The target was bacterial elongation factor P, which helps ribosomes translate runs of proline. The site examined was a surface of strands and loops bearing both nonpolar and charged side chains.

Target sequence: MIDATDCKKGAKLLYRGEPHVVVEYQHMKPGKGAAFVRLKLRNLISRSMFEQTFRTEEKFEDPGLDYRTMQYLYHDGDKYVFMDQESYEEVAIEPELLEEVKDYLKEQLEYLMLYWNNRLLAVTPPMHLALKVVDTPPGVRGDTAQGSGTKPATLETGLVIQVPLFVNIDDTIKVDTRDGKYIERILK

Starting design, a minibinder of 93 residues: SLEEKKIAAADEVLEVLRQLLELLRKAPLGRAQSAYNKFEHNFPAALSGMERVISEAENPELRRQMEERKRELEDLGEQAKEVHERKMAELRQ

In silico complex, binder last:
């Protein structure tokens, strides 16, 4: 049980039978009368957000979120197979549950899995990934510091992003997995 | 607005780091170094992203809100370091 006054940003709580995370917290203390809290909550199943006030004496249950680290092993033609890094059990996950992160799946990398009631709610890749360029057109001249353009590059995971014109096939680049943008070329 | 998007992105980054810190807190002693390494892999990316927004911000309110998020991130970093050091000391017993 967590008190409403302790539901600061990032706190997890059960609301109307579903897990939520606190996005914003305000403690409201009128000059006279009972204090209350205003919470902005995100439903972790539906992803919807809303604000609501609660009395300071209100208590919430811990939703029982389970964070697991999983190493991606392989795709077996049907499902994506991971290894749980605590139990070392293999877990096969349906492609539709991984749709948002499929372009960031690379074998041997570790992914943060959020479970609730043994249901996978979210998968988080590392914030930065090093990925190899497997296809990209030649850059225009490719030799100017004043080059203003970008070009598409297809990465080893199938992800297509915009890269600087100096990037070549077989280069390894660092990508931000949250917005899918090029950060830098990794040199050896 | 663009400013609201930058603040929301920072809040999402903080949430990921909070989740990684929680994994470190719950990690068995034999897994504590691995859990800490995952936190440390993401922390520099988060920090540099926030510092860039702060340095480029022309809006003083955006800068102030991002500096607040950066302080929250730095606090998470200190907590992760403390938890890791405590677990390493326990492991040596």

Every structure here was predicted, and each verdict on binding was computed from those structures rather than measured.

The first round introduced Lys38Trp and Gly49Trp in the binder's second helix. Neither original residue had assignable contacts, because the starting design could not be placed reliably on the target. With these mutations, the modeled complex seemed more tightly bound, and both were kept. Binder Trp38 lay against target Leu112 and Thr124, and binder Trp49 against target Asp176 and Arg178. The broad rings probably supplied surface to bury, though their contributions could not be separated.

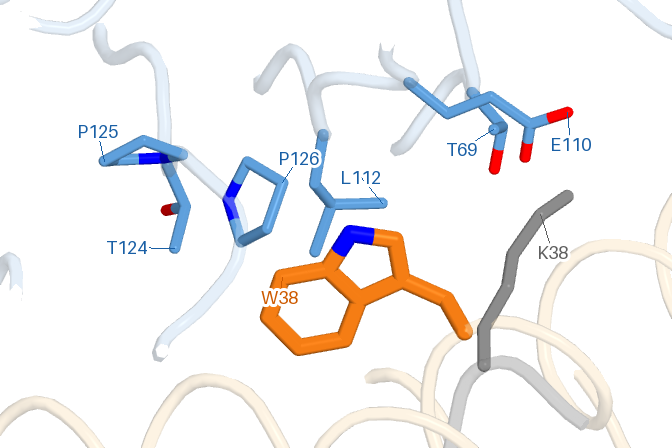
Lys38Trp, with the old side chain gray, the new one orange and target residues, including Leu112 and Thr124, blue. These views use one predicted model apiece and draw its polar contacts as dashes; a bond that most other predictions lack is treated as absent in the text.

The second round paired Arg31Glu with Asn42Met. Arg31, in a binder loop, had formed a salt bridge with target Glu86, while Asn42, in the second helix, had touched target Met127 and hydrogen-bonded to its backbone. In this variant, the binder's predicted hold was far weaker, and the pair was dropped. No dependable arrangement emerged. Facing Glu86 with another acid could explain this, as could losing the amide's hydrogen bond.

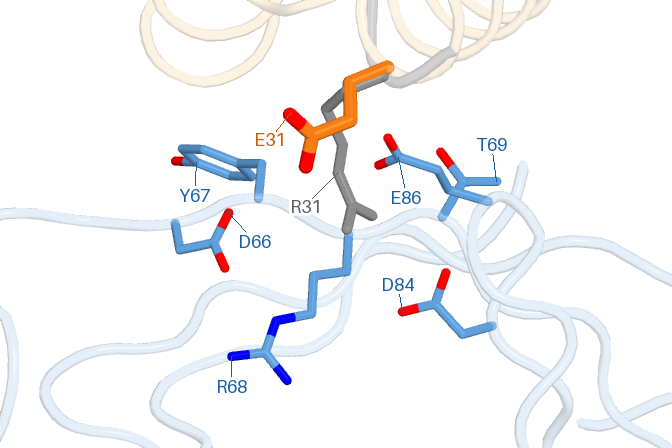
Arg31Glu, shown with target Asp66, Asp84 and Glu86.

Next came Gln19Asn and Gly30Tyr. Gln19, in the binder's first helix, had hydrogen-bonded to the backbone of target Gly10 and rested against Lys12 and Tyr67; the binder's loop residue Gly30 had grazed target Glu86. Carrying both, the binder was predicted to be weaker than the best design so far, and neither was kept. Asn19 hydrogen-bonded to target Lys12 and Tyr67 instead, and Tyr30 still only grazed Glu86. Binder Leu20 reached target Tyr67 and binder Ser34 hydrogen-bonded to Glu86, but these gains perhaps failed to offset losing the backbone bond and Arg31's salt bridge.

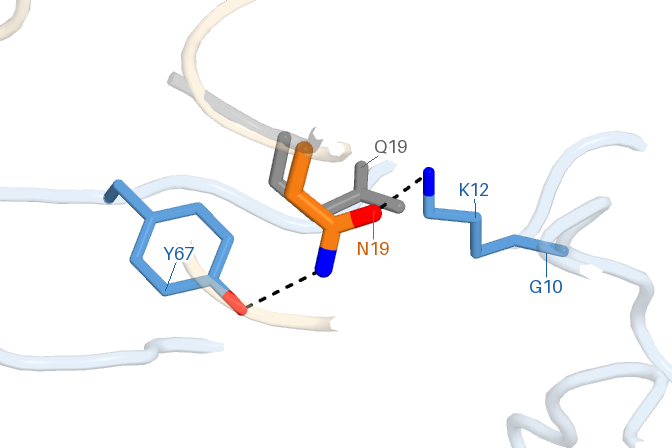
Gln19Asn, shown with target Gly10, Lys12 and Tyr67.

Round four tried His41Tyr in the second helix, where the histidine had made no consistent target contact. When this was modeled, the complex was destabilized, so histidine stayed. The binder's placement became uncertain. The larger ring may have been hard to accommodate, but no lost histidine contact explained the result.

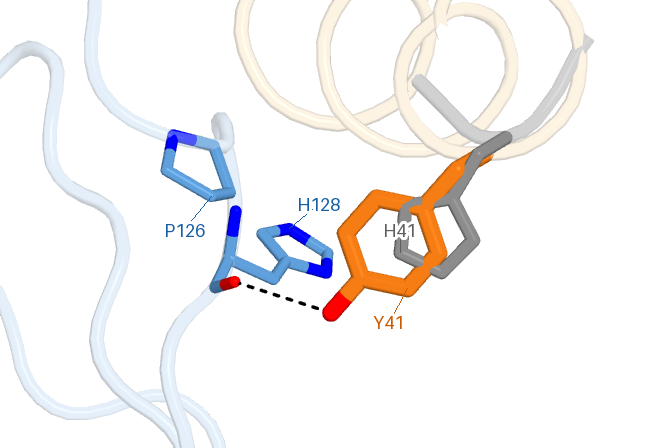
His41Tyr, shown with target Pro126 and His128.

Round five combined Arg31Asn and Trp49Asn, replacing the binder's partner for target Glu86 and the ring that lay on target Asp176 and Arg178. This binder was computed to bind far more weakly than the best design so far and was discarded. It found no clear position on the target. Short, neutral asparagine could reproduce neither a salt bridge nor a broad ring, and either loss may have mattered.

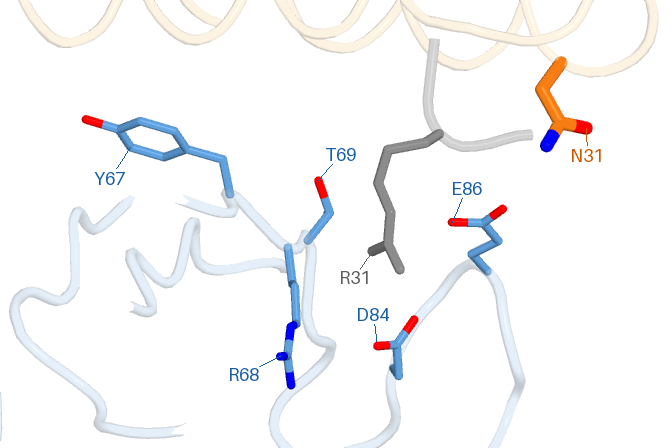
Arg31Asn, shown with target Asp84 and Glu86.

Ala10Met and Trp49Glu followed. Ala10, in the first helix, had no regular target partner, whereas Trp49 had covered target Asp176 and Arg178. With this pair, the predicted complex seemed more loosely bound, and it was set aside. Met10 gained no lasting contact, Glu49 sat close to the like charge of Asp176, and binder Ala45 lost contact with target Met127. Repulsion and lost packing were the likeliest causes, although Trp49Glu was not tested alone.

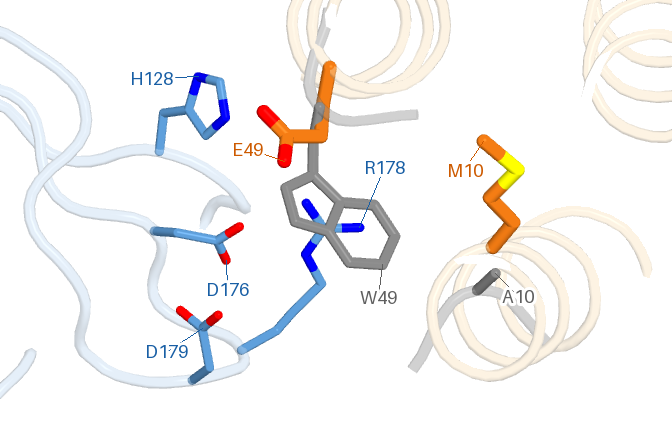
Trp49Glu and Ala10Met, shown with target Asp176, Arg178 and Asp179.

Round seven made Leu20Lys in the first helix, where the leucine had nestled against target Leu112. In this variant, the binder's computed hold was far weaker, and leucine was retained. The binder could no longer be placed with confidence, probably because burying a charge against a nonpolar side chain costs too much lost hydration.

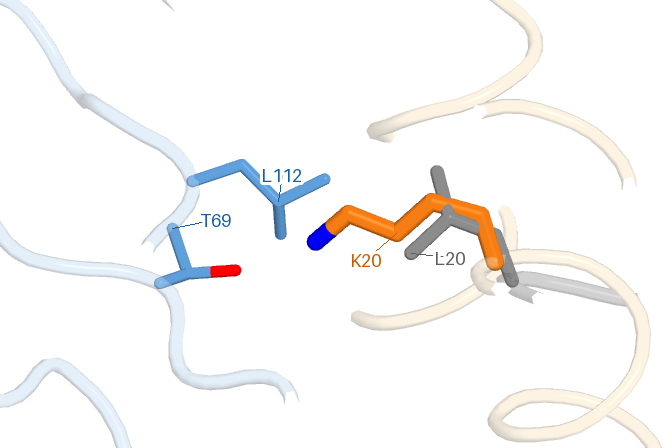
Leu20Lys, shown with target Thr69 and Leu112.

Round eight brought Val13Glu and Arg31Gln. Val13, in the first helix, had touched target Met127 and Arg178, and Arg31 had paired with target Glu86. Carrying these mutations, the binder was expected to be much weaker than the best design so far, and neither went forward. No reliable complex was obtained. Glutamine removed the charge facing Glu86, while Glu13 may have been repelled by target Asp176 and Asp179.

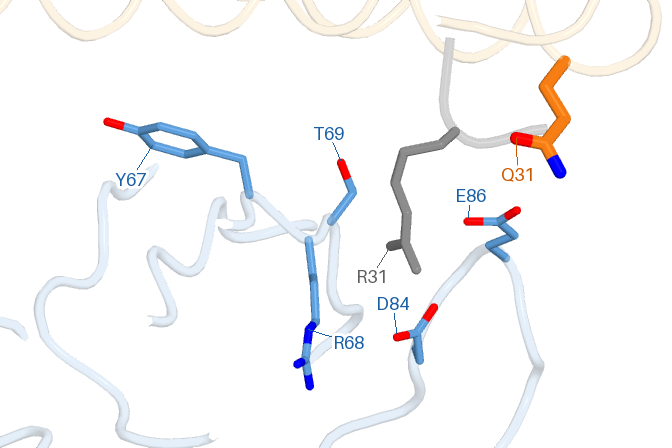
Arg31Gln, shown with target Asp84 and Glu86.

Val13Phe then changed only the valine that lay against target Met127 and Arg178. Modeling it gave a destabilized complex, and it was not adopted. Phenylalanine touched the same residues, while binder Arg18 lost its packing against target Lys9. The added bulk apparently won no new partner and may have nudged the helix.

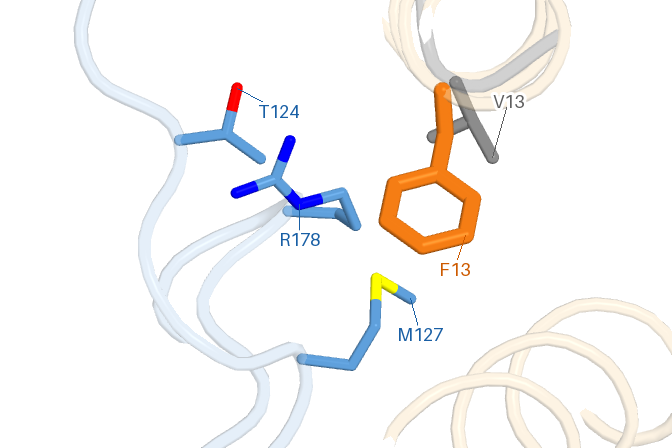
Val13Phe, shown with target Thr124, Met127 and Arg178.

Round ten made Glu3Asp and Val13Arg in the first helix. Glu3 had lacked a steady partner, and Val13 still met target Met127 and Arg178. This binder was predicted to bind more strongly than the best design so far and replaced it. Arg13 preserved the valine's contacts and added a salt bridge to target Asp176, while Asp3 remained unengaged. The binder shifted, bringing its Val16 and Leu17 onto target Met127 and its Glu22 onto target Tyr67. Its Glu15, Gln19 and Trp38 left target Val21, Lys12 and Thr124, respectively. Arginine plausibly suited this spot by combining a nonpolar stem with a positive tip, though it was not tested without Glu3Asp.

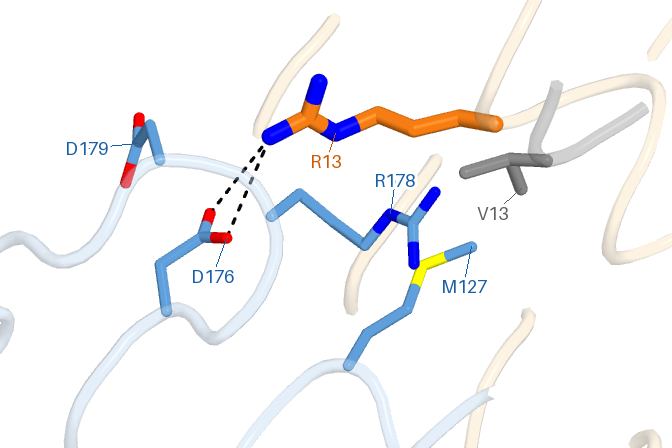
Val13Arg, shown with target Met127, Asp176, Arg178 and Asp179.

Round eleven combined Arg13Ala and His41Ile. The arginine had engaged target Met127, Asp176 and Arg178, and the histidine now brushed target Pro126 and His128. With these mutations, the modeled complex seemed far more loosely bound, and both were rejected. The binder had no well-defined placement. Alanine lacked arginine's reach and charge, a plausible cause, but the branched isoleucine could also have contributed.

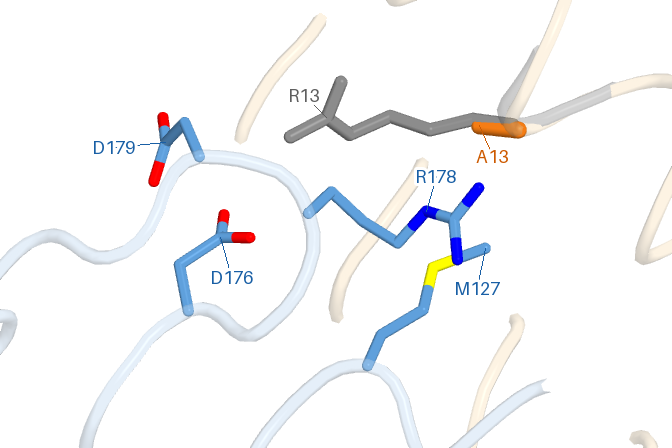
Arg13Ala, shown with target Met127, Asp176 and Arg178.

Arg13Glu and Glu22Lys next reversed charges in the first helix, where Arg13 had paired with target Asp176 and Glu22 had leaned on target Tyr67. In this variant, the predicted hold was much weaker, and the earlier charges stayed. The model settled on no trustworthy arrangement. Glu13 probably turned attraction to Asp176 into repulsion, while the effect of Lys22 remained unresolved.

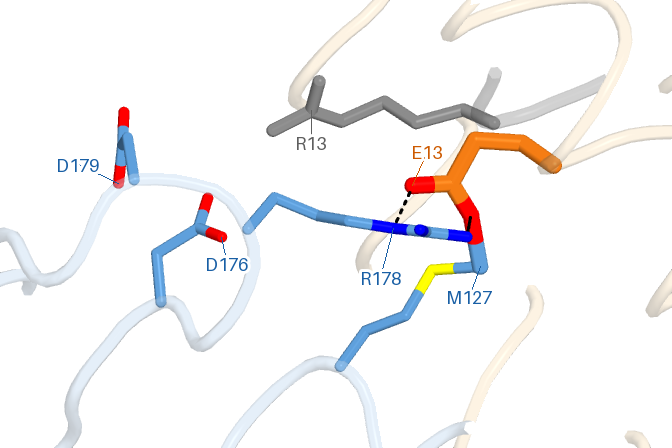
Arg13Glu, shown with target Asp176, Arg178 and Asp179.

Round thirteen tried Arg18His in the first helix and Glu72Gln in the third. Arg18 had lain against target Lys9 and Gly10, despite sharing the lysine's charge, and Glu72 had formed a salt bridge with Lys9. Carrying both, the binder was computed to be far weaker than the best design so far and was dropped. His18 only skimmed Lys9 and Gly10, Gln72 scarcely reached Lys9, and binder Glu22 left target Tyr67. Lost packing and charge pairing seemingly outweighed any relief of repulsion.

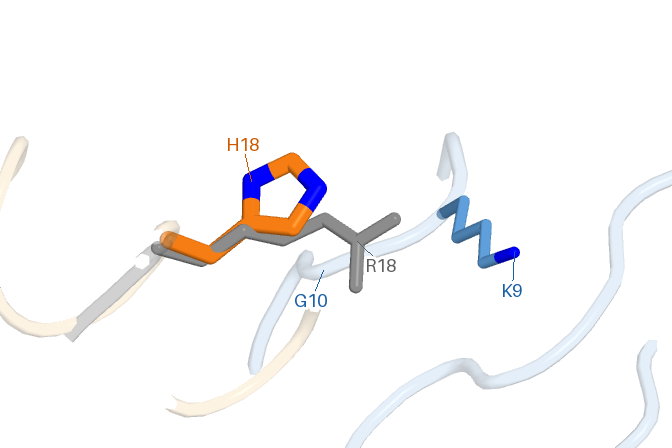
Arg18His, shown with target Lys9 and Gly10.

Round fourteen made Ala45Met in the second helix, where alanine had sat against target Met127 and His128. When it was modeled, the complex was greatly destabilized, so alanine remained. No convincing placement survived, suggesting that the helix approached this part of the target too closely to admit a long side chain.

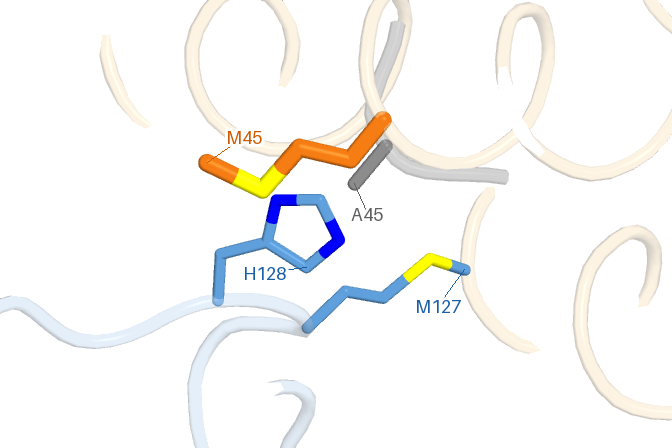
Ala45Met, shown with target Met127 and His128.

Lys6Glu then altered a first-helix residue with no persistent target contact. This binder was predicted to bind more strongly than the best design so far, and the mutation was kept. Glu6 had no persistent partner either, so contacts did not explain the gain; an effect on overall charge or helix stability was possible.

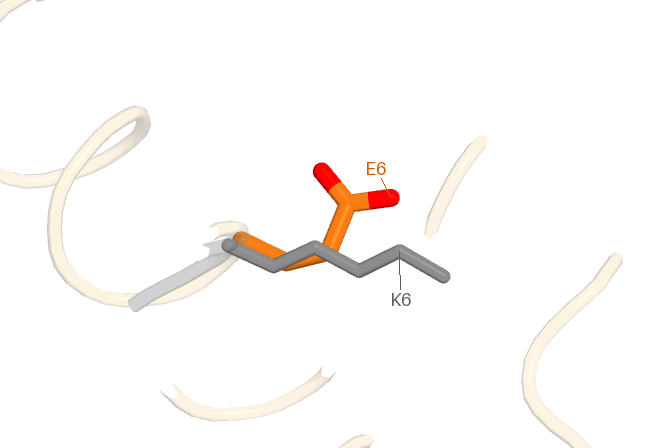
Lys6Glu, with no target residue near enough to be drawn.

Round sixteen applied His41Tyr to the updated binder, whose histidine lightly touched target Pro126 and His128. With tyrosine, the computed complex seemed far more loosely bound, and histidine stayed. Tyr41 pressed against Pro126 and hydrogen-bonded to the His128 backbone, and binder Arg31 gained a hydrogen bond to target Tyr88, but binder Leu23 lost target Tyr67. The ring may have disturbed the wider fit, though the contacts hardly accounted for so large a decline.

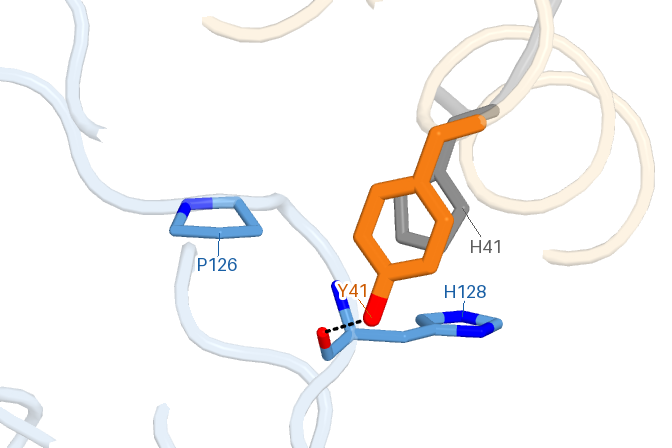
His41Tyr, shown beside target Pro126 and His128.

The best design overall came from round fifteen and carried Glu3Asp, Lys6Glu, Val13Arg, Lys38Trp and Gly49Trp. Its interface was confidently modeled, and its predicted binding was far better than at the start.

Final sequence: SLDEKEIAAADERLEVLRQLLELLRKAPLGRAQSAYNWFEHNFPAALSWMERVISEAENPELRRQMEERKRELEDLGEQAKEVHERKMAELRQ

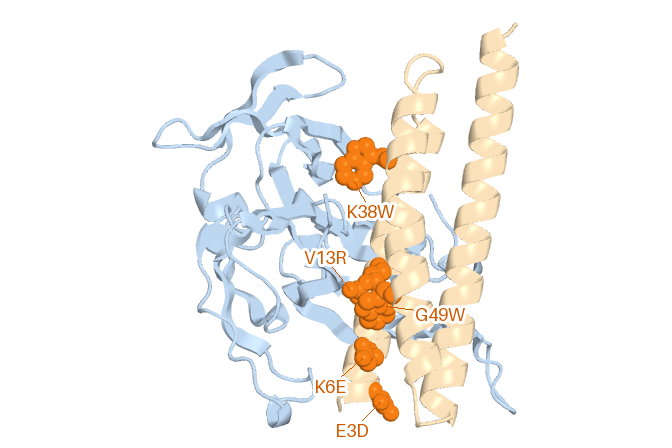
The final complex, with the target pale blue, the binder pale orange and side chains that differ from the start as orange spheres.

Taken together, the predictions favored a nonpolar center: binder Leu20 and Trp38 on target Leu112, and binder Val16, Leu17, Ala45 and Ala46 around target Met127, whose backbone bonded to binder Asn42. Binder Gln19, Glu22 and Leu23 covered target Tyr67. Trp49 belonged to the favored sequence, although it was absent from the final contacts.

Around that center, the predictions favored complementary charges: binder Arg13 with target Asp176 and Asp179, binder Arg31 with target Glu86, binder Asp11 and Glu72 with target Lys9, and binder Glu15 with target Lys12. Support for these came from modeled contacts or paired mutations, whereas binder Glu6 helped on its own for unclear reasons. Single mutations argued against lysine at binder position 20, methionine at 45, tyrosine at 41 and phenylalanine at 13. Less directly, the predictions favored keeping binder Arg18 and avoiding acidic side chains at positions 13 and 49, near target Asp176.